The target is an Armadillo/beta-catenin repeat family protein.

Target sequence: MGDNLMQQSVSLLQVKDPLFKRMGASRLARFAIDDERRMKIVEIGGAQHLLNMLESARDDRTRKEALKALFAISKSGQDSNLSAN

Starting nanobody, numbered sequentially along the chain: QVQLVESGGRLVQTGGSLRLSCAASGDLSNALLMGWFRQAPGKEREFVAAITWSTGSTYYADSVAGRFTISRDNAKNTVALQMNSLKPEDTAIYYCAALDDRGTYSLEDYWGQGTQVTVSS

Predicted starting complex, target first:
């Protein structure tokens, strides 16, 4: 099961060293292979921690990794609108 | 149920300026951020600028820092990108994007269709 690895990846976003933050963000982006995984990552706080990572970043590489992961863990709003019934 | 429409892309000369606008229809009261991305021919889509909804903080790619300014107009539900000192490497399709928090662990992204910016020498 990938839940332990997802939790570890979210924890990496909270470490001071930007290398580990980028590692965590990259792993979350790779885990986000379908809507169930994307929703699980959001459930464990991934979106808020990635937003915090973006806001605290002091270098371009870290900002790009945070943004890339945020969009990777999101699902298309058009699909959700079609299934609203 | 958010639709994004970009405008303002055109041909400009090196050193010129251009203002892009992104109009959002629908409810963005729960948005986390909006931003601009660009894609040049044969390259991957890359981050340009973003503004967060909670703090209003702005973020820029190093390649555009000091030349581009992102802003939002709350009254018109729009986000703008002021682009100064344009270079040929800024040539790309520019996309507006938004991240919206729909609740129940559902983060959703919305993208416009893009607007072409071409910077000639």
């Amino acid at each position: 099961m990938g839940d332990n690895l997802m939790q570890q990846s979210v924890s990496l976003l909270q470490v001071k060293d930007p290398l580990f933050k980028r590692m965590g963000a990259s792993r979350l982006a790779r885990f986000a292979i379908d809507d169930e995984r994307r929703m699980k990552i959001v459930e464990i706080g991934g979106a808020q921690h990635l937003l915090n990572m973006l806001e605290s970043a002091r270098d371009d590489r870290t900002r790009k990794e945070a943004l890339k992961a945020l969009f990777a863990i999101s699902k298309s709003g058009q699909d959700s609108n079609l299934s609203a019934n | 149920q958010v639709q994004l429409v970009e405008s303002g892309g055109r041909l400009v000369q090196t050193g010129g300026s251009l203002r892009l606008s992104c109009a959002a229809s629908g409810d963005l009261s729960n948005a986390l951020l909006m931003g601009w991305f660009r894609q040049a021919p044969g390259k991957e889509r890359e981050f340009v600028a973003a503004i967060t909804w909670s703090t209003g903080s702005t973020y820029y790619a190093d390649s555009v820092a000091g030349r581009f300014t992102i802003s939002r107009d709350n009254a018109k539900n729009t986000v703008a990108l002021q682009m100064n000192s344009l270079k040929p490497e800024d040539t790309a399709i520019y996309y507006c994007a938004a991240l919206d928090d729909r609740g129940t662990y559902s983060l959703e992204d919305y993208w416009g269709q893009g607007t072409q910016v071409t910077v000639s020498s």

All structures and binding outcomes here are computed, not measured.

## Candidate 1

As a result of T52S and Y59H, predicted affinity falls sharply. In the parent's CDR2, Tyr59 rests against target Leu54, Glu55 and Arg63, while binder Thr52 only grazes the surface. The variant cannot be placed reliably, perhaps because histidine lacks the reach of tyrosine.

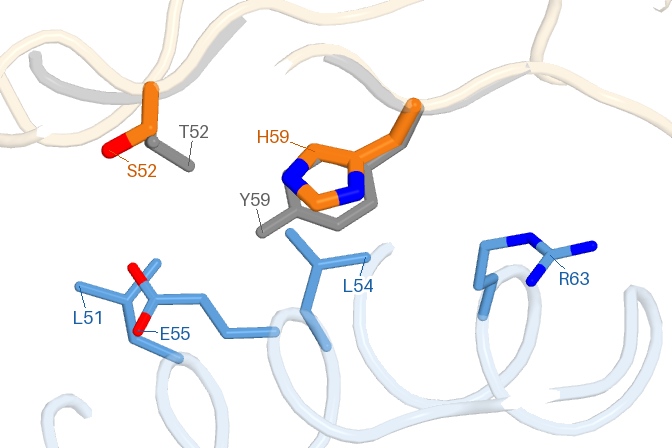
Y59H and T52S on the parent's pose, with old side chains gray, new ones orange and target Leu54, Glu55 and Arg63 blue. Only one of the repeated predictions is pictured each time, with dashes for its possible hydrogen bonds; the text follows the consensus of the predictions, so the two can differ.

## Candidate 2

The prediction places L33K, S54I and D109E far below the parent. Binder Leu33 and Asp109 both lie against target Phe71, whereas binder Ser54 has no steady partner. No dependable pose emerges; a charge replacing leucine beside that ring is one possible cause.

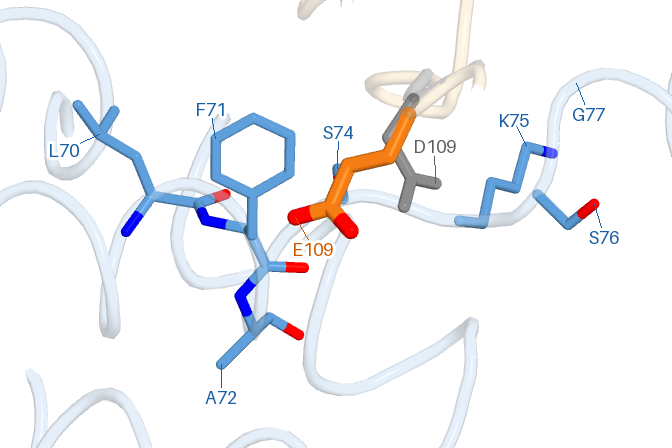
D109E on the parent's pose, beside target Phe71 and Ser74 to Gly77.

## Candidate 3

L33I, T52R and Y105G amount to a large predicted setback. Binder residue 33 moves from target Phe71 to Leu51, and the new arginine forms a salt bridge with target Glu55. Glycine gives up the tyrosine's packing on target Val42 and Glu43, and the bridge apparently cannot offset the other changes.

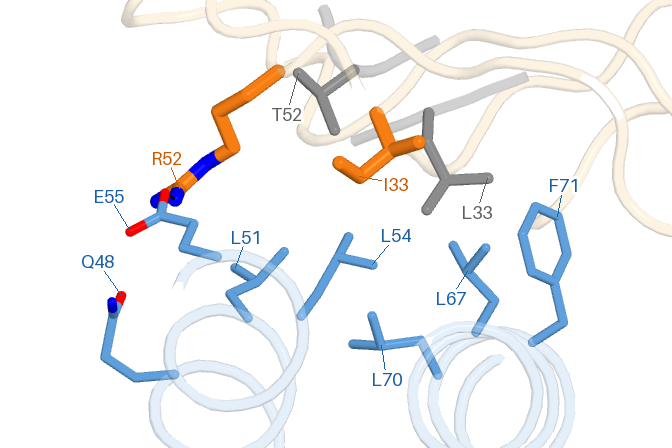
L33I and T52R near target Leu51, Glu55 and Phe71.

## Candidate 4

According to the prediction, T52S, Y105K and E108Y make the binder better at holding the target, and this becomes the parent. In CDR3, Tyr108 covers target Lys75 as well as Gly77, plausibly because a ring offers more packing surface than glutamate. Binder Arg102 gains a hydrogen bond to the target's Gly77 backbone. Binder positions 52 and 105 lose contact, making Tyr108 the likeliest contributor, though it is not isolated.

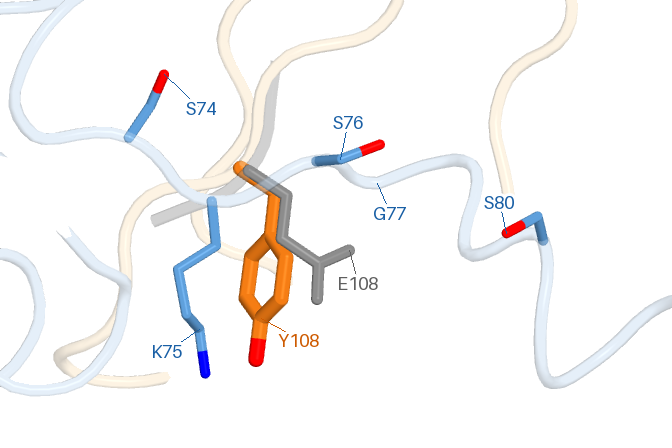
E108Y beside target Lys75 and Gly77.

## Candidate 5

The S52R, Y108R and D109L variant has weaker predicted binding than the parent. Binder Arg52 pairs with target Glu55, but binder Arg108 brings a positive charge close to target Lys75, a likely cost. The new leucine keeps the backbone hydrogen bonds to target Lys75 and Gly77 while losing the bond to Ser74.

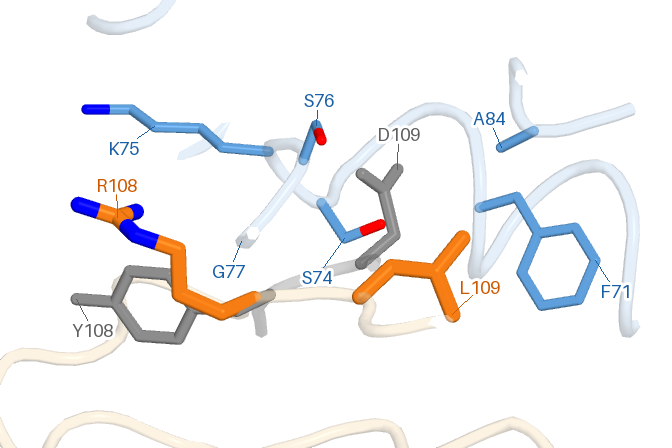
D109L and Y108R near target Phe71, Ser74 and Lys75.

## Candidate 6

With L107E, Y108E and Y110N, the modelled hold is much looser, and the binder has no reliable placement. The parent's three side chains pack along the target from Leu70 to Gln78. Charged and polar replacements probably strip away useful hydrophobic surface.

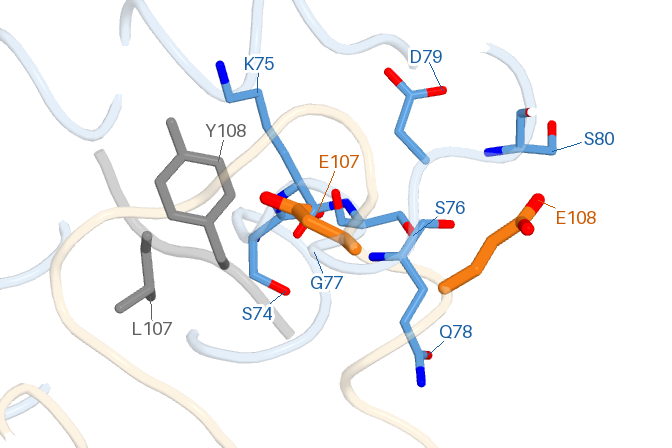
L107E and Y108E on the parent's pose, along target Ser74 to Ser80.

## Candidate 7

After L32F and S52N, predicted affinity holds, and the parent stays. The phenylalanine reaches target Ala47 and Leu51, and the asparagine hydrogen-bonds to target Glu55. These gains may be cancelled in CDR3, where Leu107 leaves target Leu70 and binder Asp109 loses its bond to target Ser74.

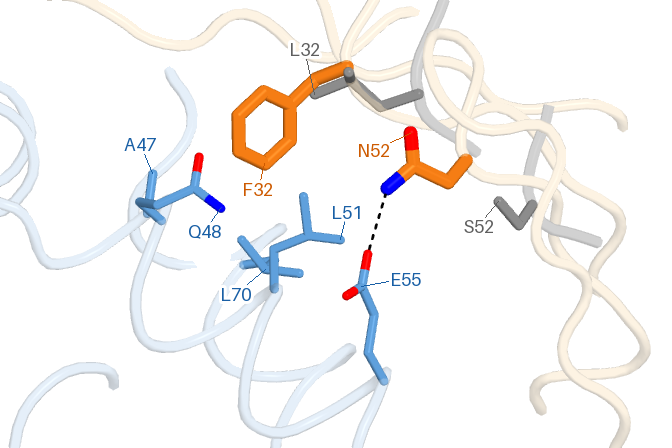
L32F and S52N near target Ala47, Leu51 and Glu55.

## Candidate 8

Modelling puts L33K, S52R and D109Y below the parent. Both new basic residues form salt bridges with target Glu55, and the tyrosine spreads over target Phe71 and Ser74 to Ser76. However, the pose shifts and binder Ala97 and Leu99 come off target Phe71, which may outweigh the additions.

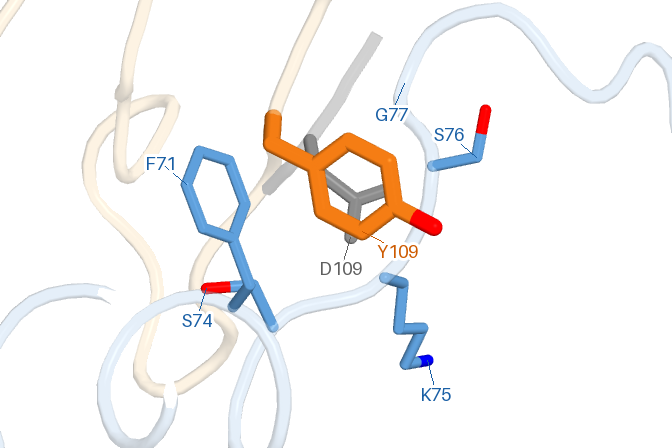
D109Y beside target Phe71 and Ser74 to Gly77.

## Candidate 9

A98P, S106G and D109G are a major setback in the prediction, leaving no trustworthy pose. Binder Ala98 and Ser106 only brush the target, but Asp109 is bonded to the target's loop. Two glycines and a proline could disturb the CDR3 shape that this pairing needs.

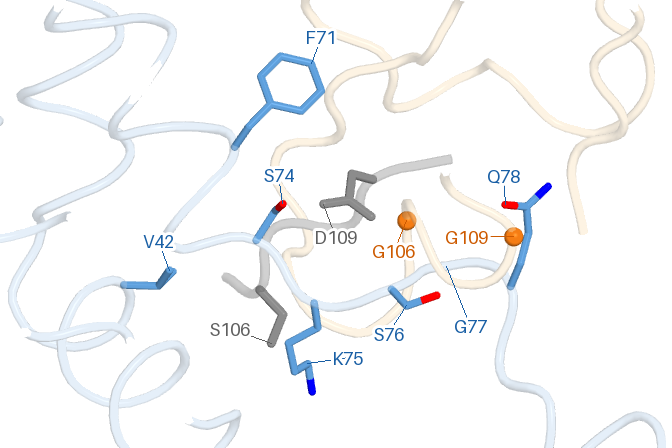
D109G and S106G on the parent's pose, near target Val42, Phe71 and Lys75.

## Candidate 10

S52T, K105L and Y108E are predicted to make the binder much worse at holding the target, with no convincing pose. Removing the ring from target Lys75 probably hurts. Yet this is simply the starting sequence with leucine for Tyr105, so that position, near target Val42, seems to matter too.

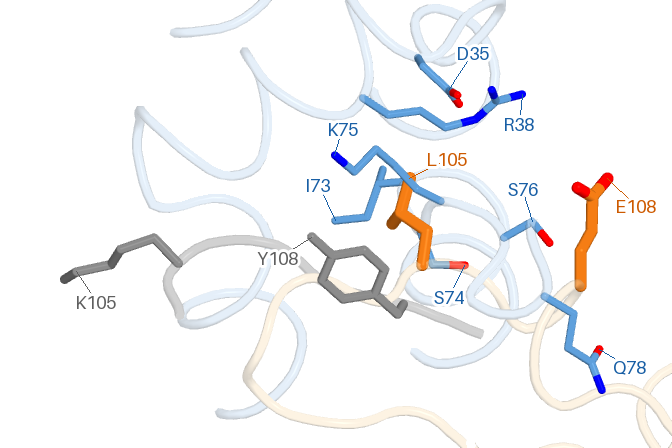
Y108E and K105L on the parent's pose, near target Asp35, Arg38 and Lys75.

## Candidate 11

For S106Y with L107I, computed binding is stronger than the parent's, and both mutations are carried forward. Where serine made only glancing contact, the tyrosine lies against target Asp35, Met39 and Lys75. The isoleucine trades target Leu70 for Ala47 and keeps its backbone bond to target Lys75. The wider footprint plausibly explains the gain, though neither mutation is tested alone.

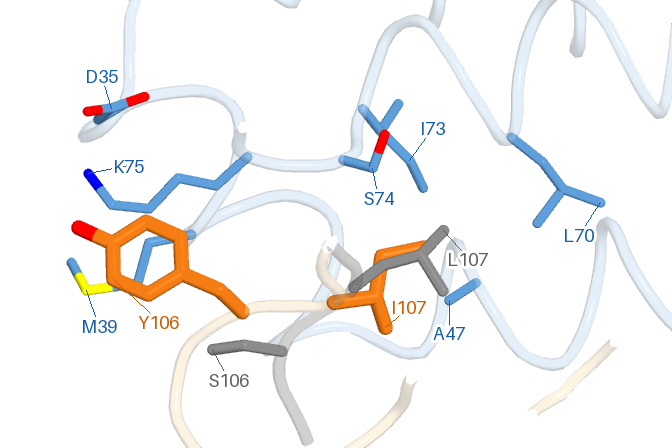
L107I and S106Y among target Asp35, Met39, Ala47 and Lys75.

## Candidate 12

Y59K, T104G and D109L leave the predicted hold neither tighter nor looser, so the parent is kept. The lysine bonds to the backbone of target Glu55 but gives up the tyrosine's packing on Leu54 and Arg63. The leucine retains target Phe71 and the backbone pairing, suggesting that the lost bond to target Ser74 is dispensable. Binder residue 104 has no steady contact either way.

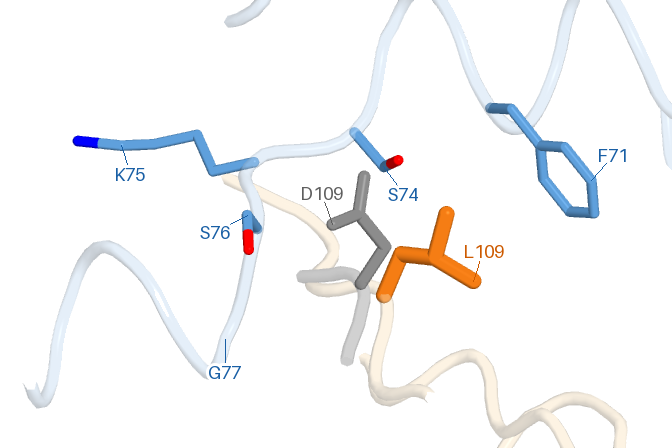
D109L beside target Phe71, Ser74 and Lys75.

## Candidate 13

As a result of S52I, Y59K and D109L, predicted affinity increases, giving a new parent. The isoleucine packs against target Leu54 and Glu55, where serine only skimmed Glu55. The lysine now touches target Leu54 too, and binder Thr55 gains a hydrogen bond to target Glu55. Only binder positions 52 and 104 differ from the previous candidate, which points to Ile52, although keeping Thr104 may contribute.

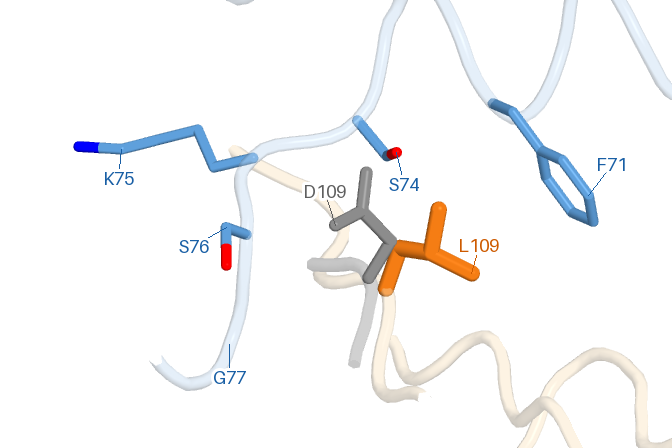
D109L with target Phe71 and Ser74 to Gly77.

## Candidate 14

The calculation ranks I52V, K59G and Y110F far below the parent. The shorter valine and glycine both lose target Glu55, and hydrogen bonds from binder Ser57, Tyr60 and Asp62 disappear. The phenylalanine preserves contact with target Gly77 and Gln78, so the damage probably lies in CDR2.

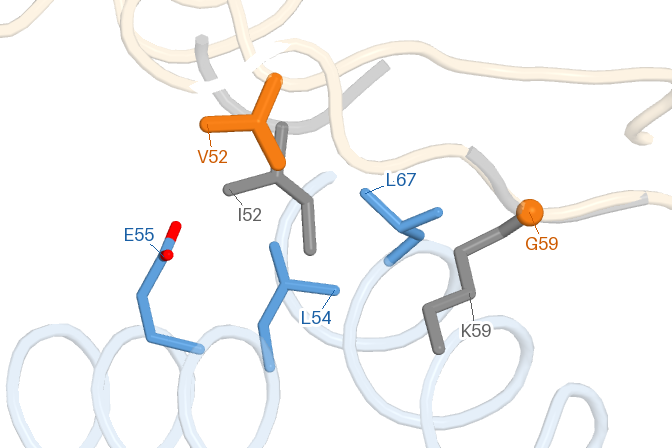
K59G and I52V near target Leu54, Glu55 and Leu67, with the parent laid onto the new pose.

## Candidate 15

T55L, L99W and K105H bring a severe predicted setback, with no reliable complex to inspect. Leucine cannot make the threonine's side-chain bond to target Glu55, and tryptophan may be too bulky against target Leu70. The histidine also replaces a lysine resting on target Met39, so the cause remains open.

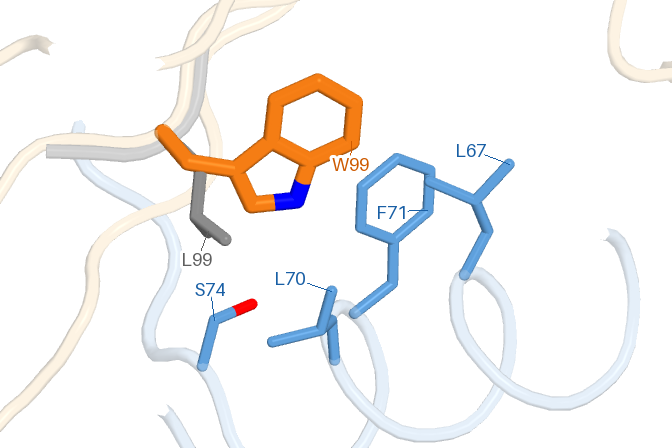
L99W on the parent's pose, near target Leu67, Leu70 and Phe71.

## Candidate 16

According to the prediction, I107Y, Y108E and Y110H make the binder far worse at holding the target. Binder Tyr107 keeps its backbone bond, but Glu108 scarcely reaches the target and His110 has no lasting contact. Losing both rings from the target's Lys75 to Gln78 loop is the likely cost.

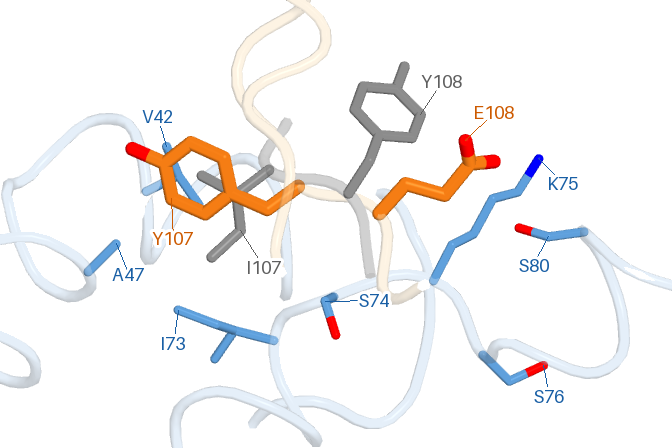
I107Y and Y108E near target Val42, Ala47, Ser74 and Lys75.

## Candidate 17

The L99Y and Y108E variant is expected to bind far more weakly than the parent, and its pose is unresolved. Tyrosine may crowd target Leu70, where leucine fitted. Glutamate again removes the ring from target Lys75 and Gly77, and every candidate restoring it fares badly, though always alongside other mutations.

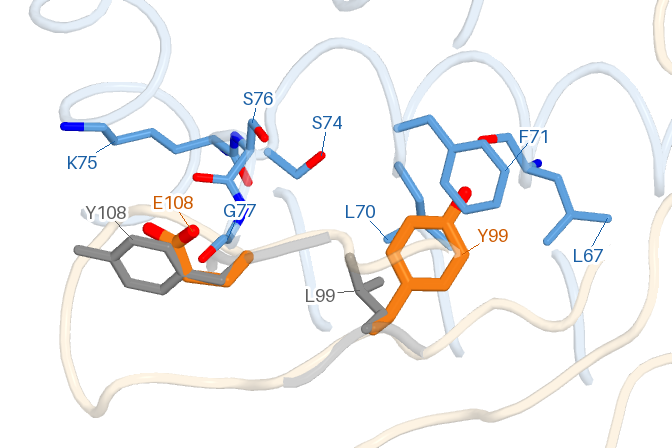
L99Y and Y108E on the parent's pose, near target Leu70, Lys75 and Gly77.

## What the predictions favor

The best design is candidate 13, predicted to bind far better than the start. It carries T52I, Y59K, Y105K, S106Y, L107I, E108Y and D109L.

Final sequence: QVQLVESGGRLVQTGGSLRLSCAASGDLSNALLMGWFRQAPGKEREFVAAIIWSTGSTKYADSVAGRFTISRDNAKNTVALQMNSLKPEDTAIYYCAALDDRGTKYIYLYWGQGTQVTVSS

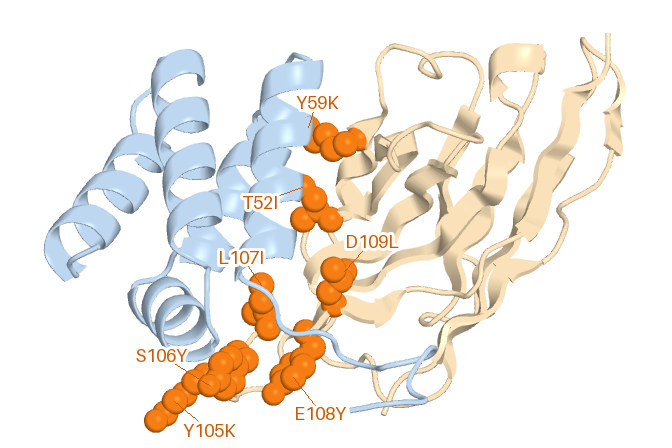
The final complex, with the target pale blue, the binder pale orange and side chains changed from the start as orange spheres.

The predictions favor a CDR3 whose backbone at 107 and 109 pairs with target Lys75 and Gly77. Aliphatic side chains suit those two positions, while tyrosines at binder 106, 108 and 110 cover target Asp35, Met39 and the loop through Gln78. Binder Phe37, Phe47, Leu99 and Trp111 provide a hydrophobic face for target Leu67, Leu70 and Phe71.

In CDR2, they favor isoleucine at 52 and a long side chain at 59 over target Leu54, with binder Thr55 and Ser57 hydrogen-bonding to target Glu55. Nearby, binder Asp62 keeps its salt bridge with target Arg63.

They disfavor designs with a charge at binder 108, a bulky ring at 99, or glycine at 59 or 109, and no candidate adding a salt bridge to target Glu55 comes out ahead. Because the mutations come in groups, these preferences for single positions remain inferences.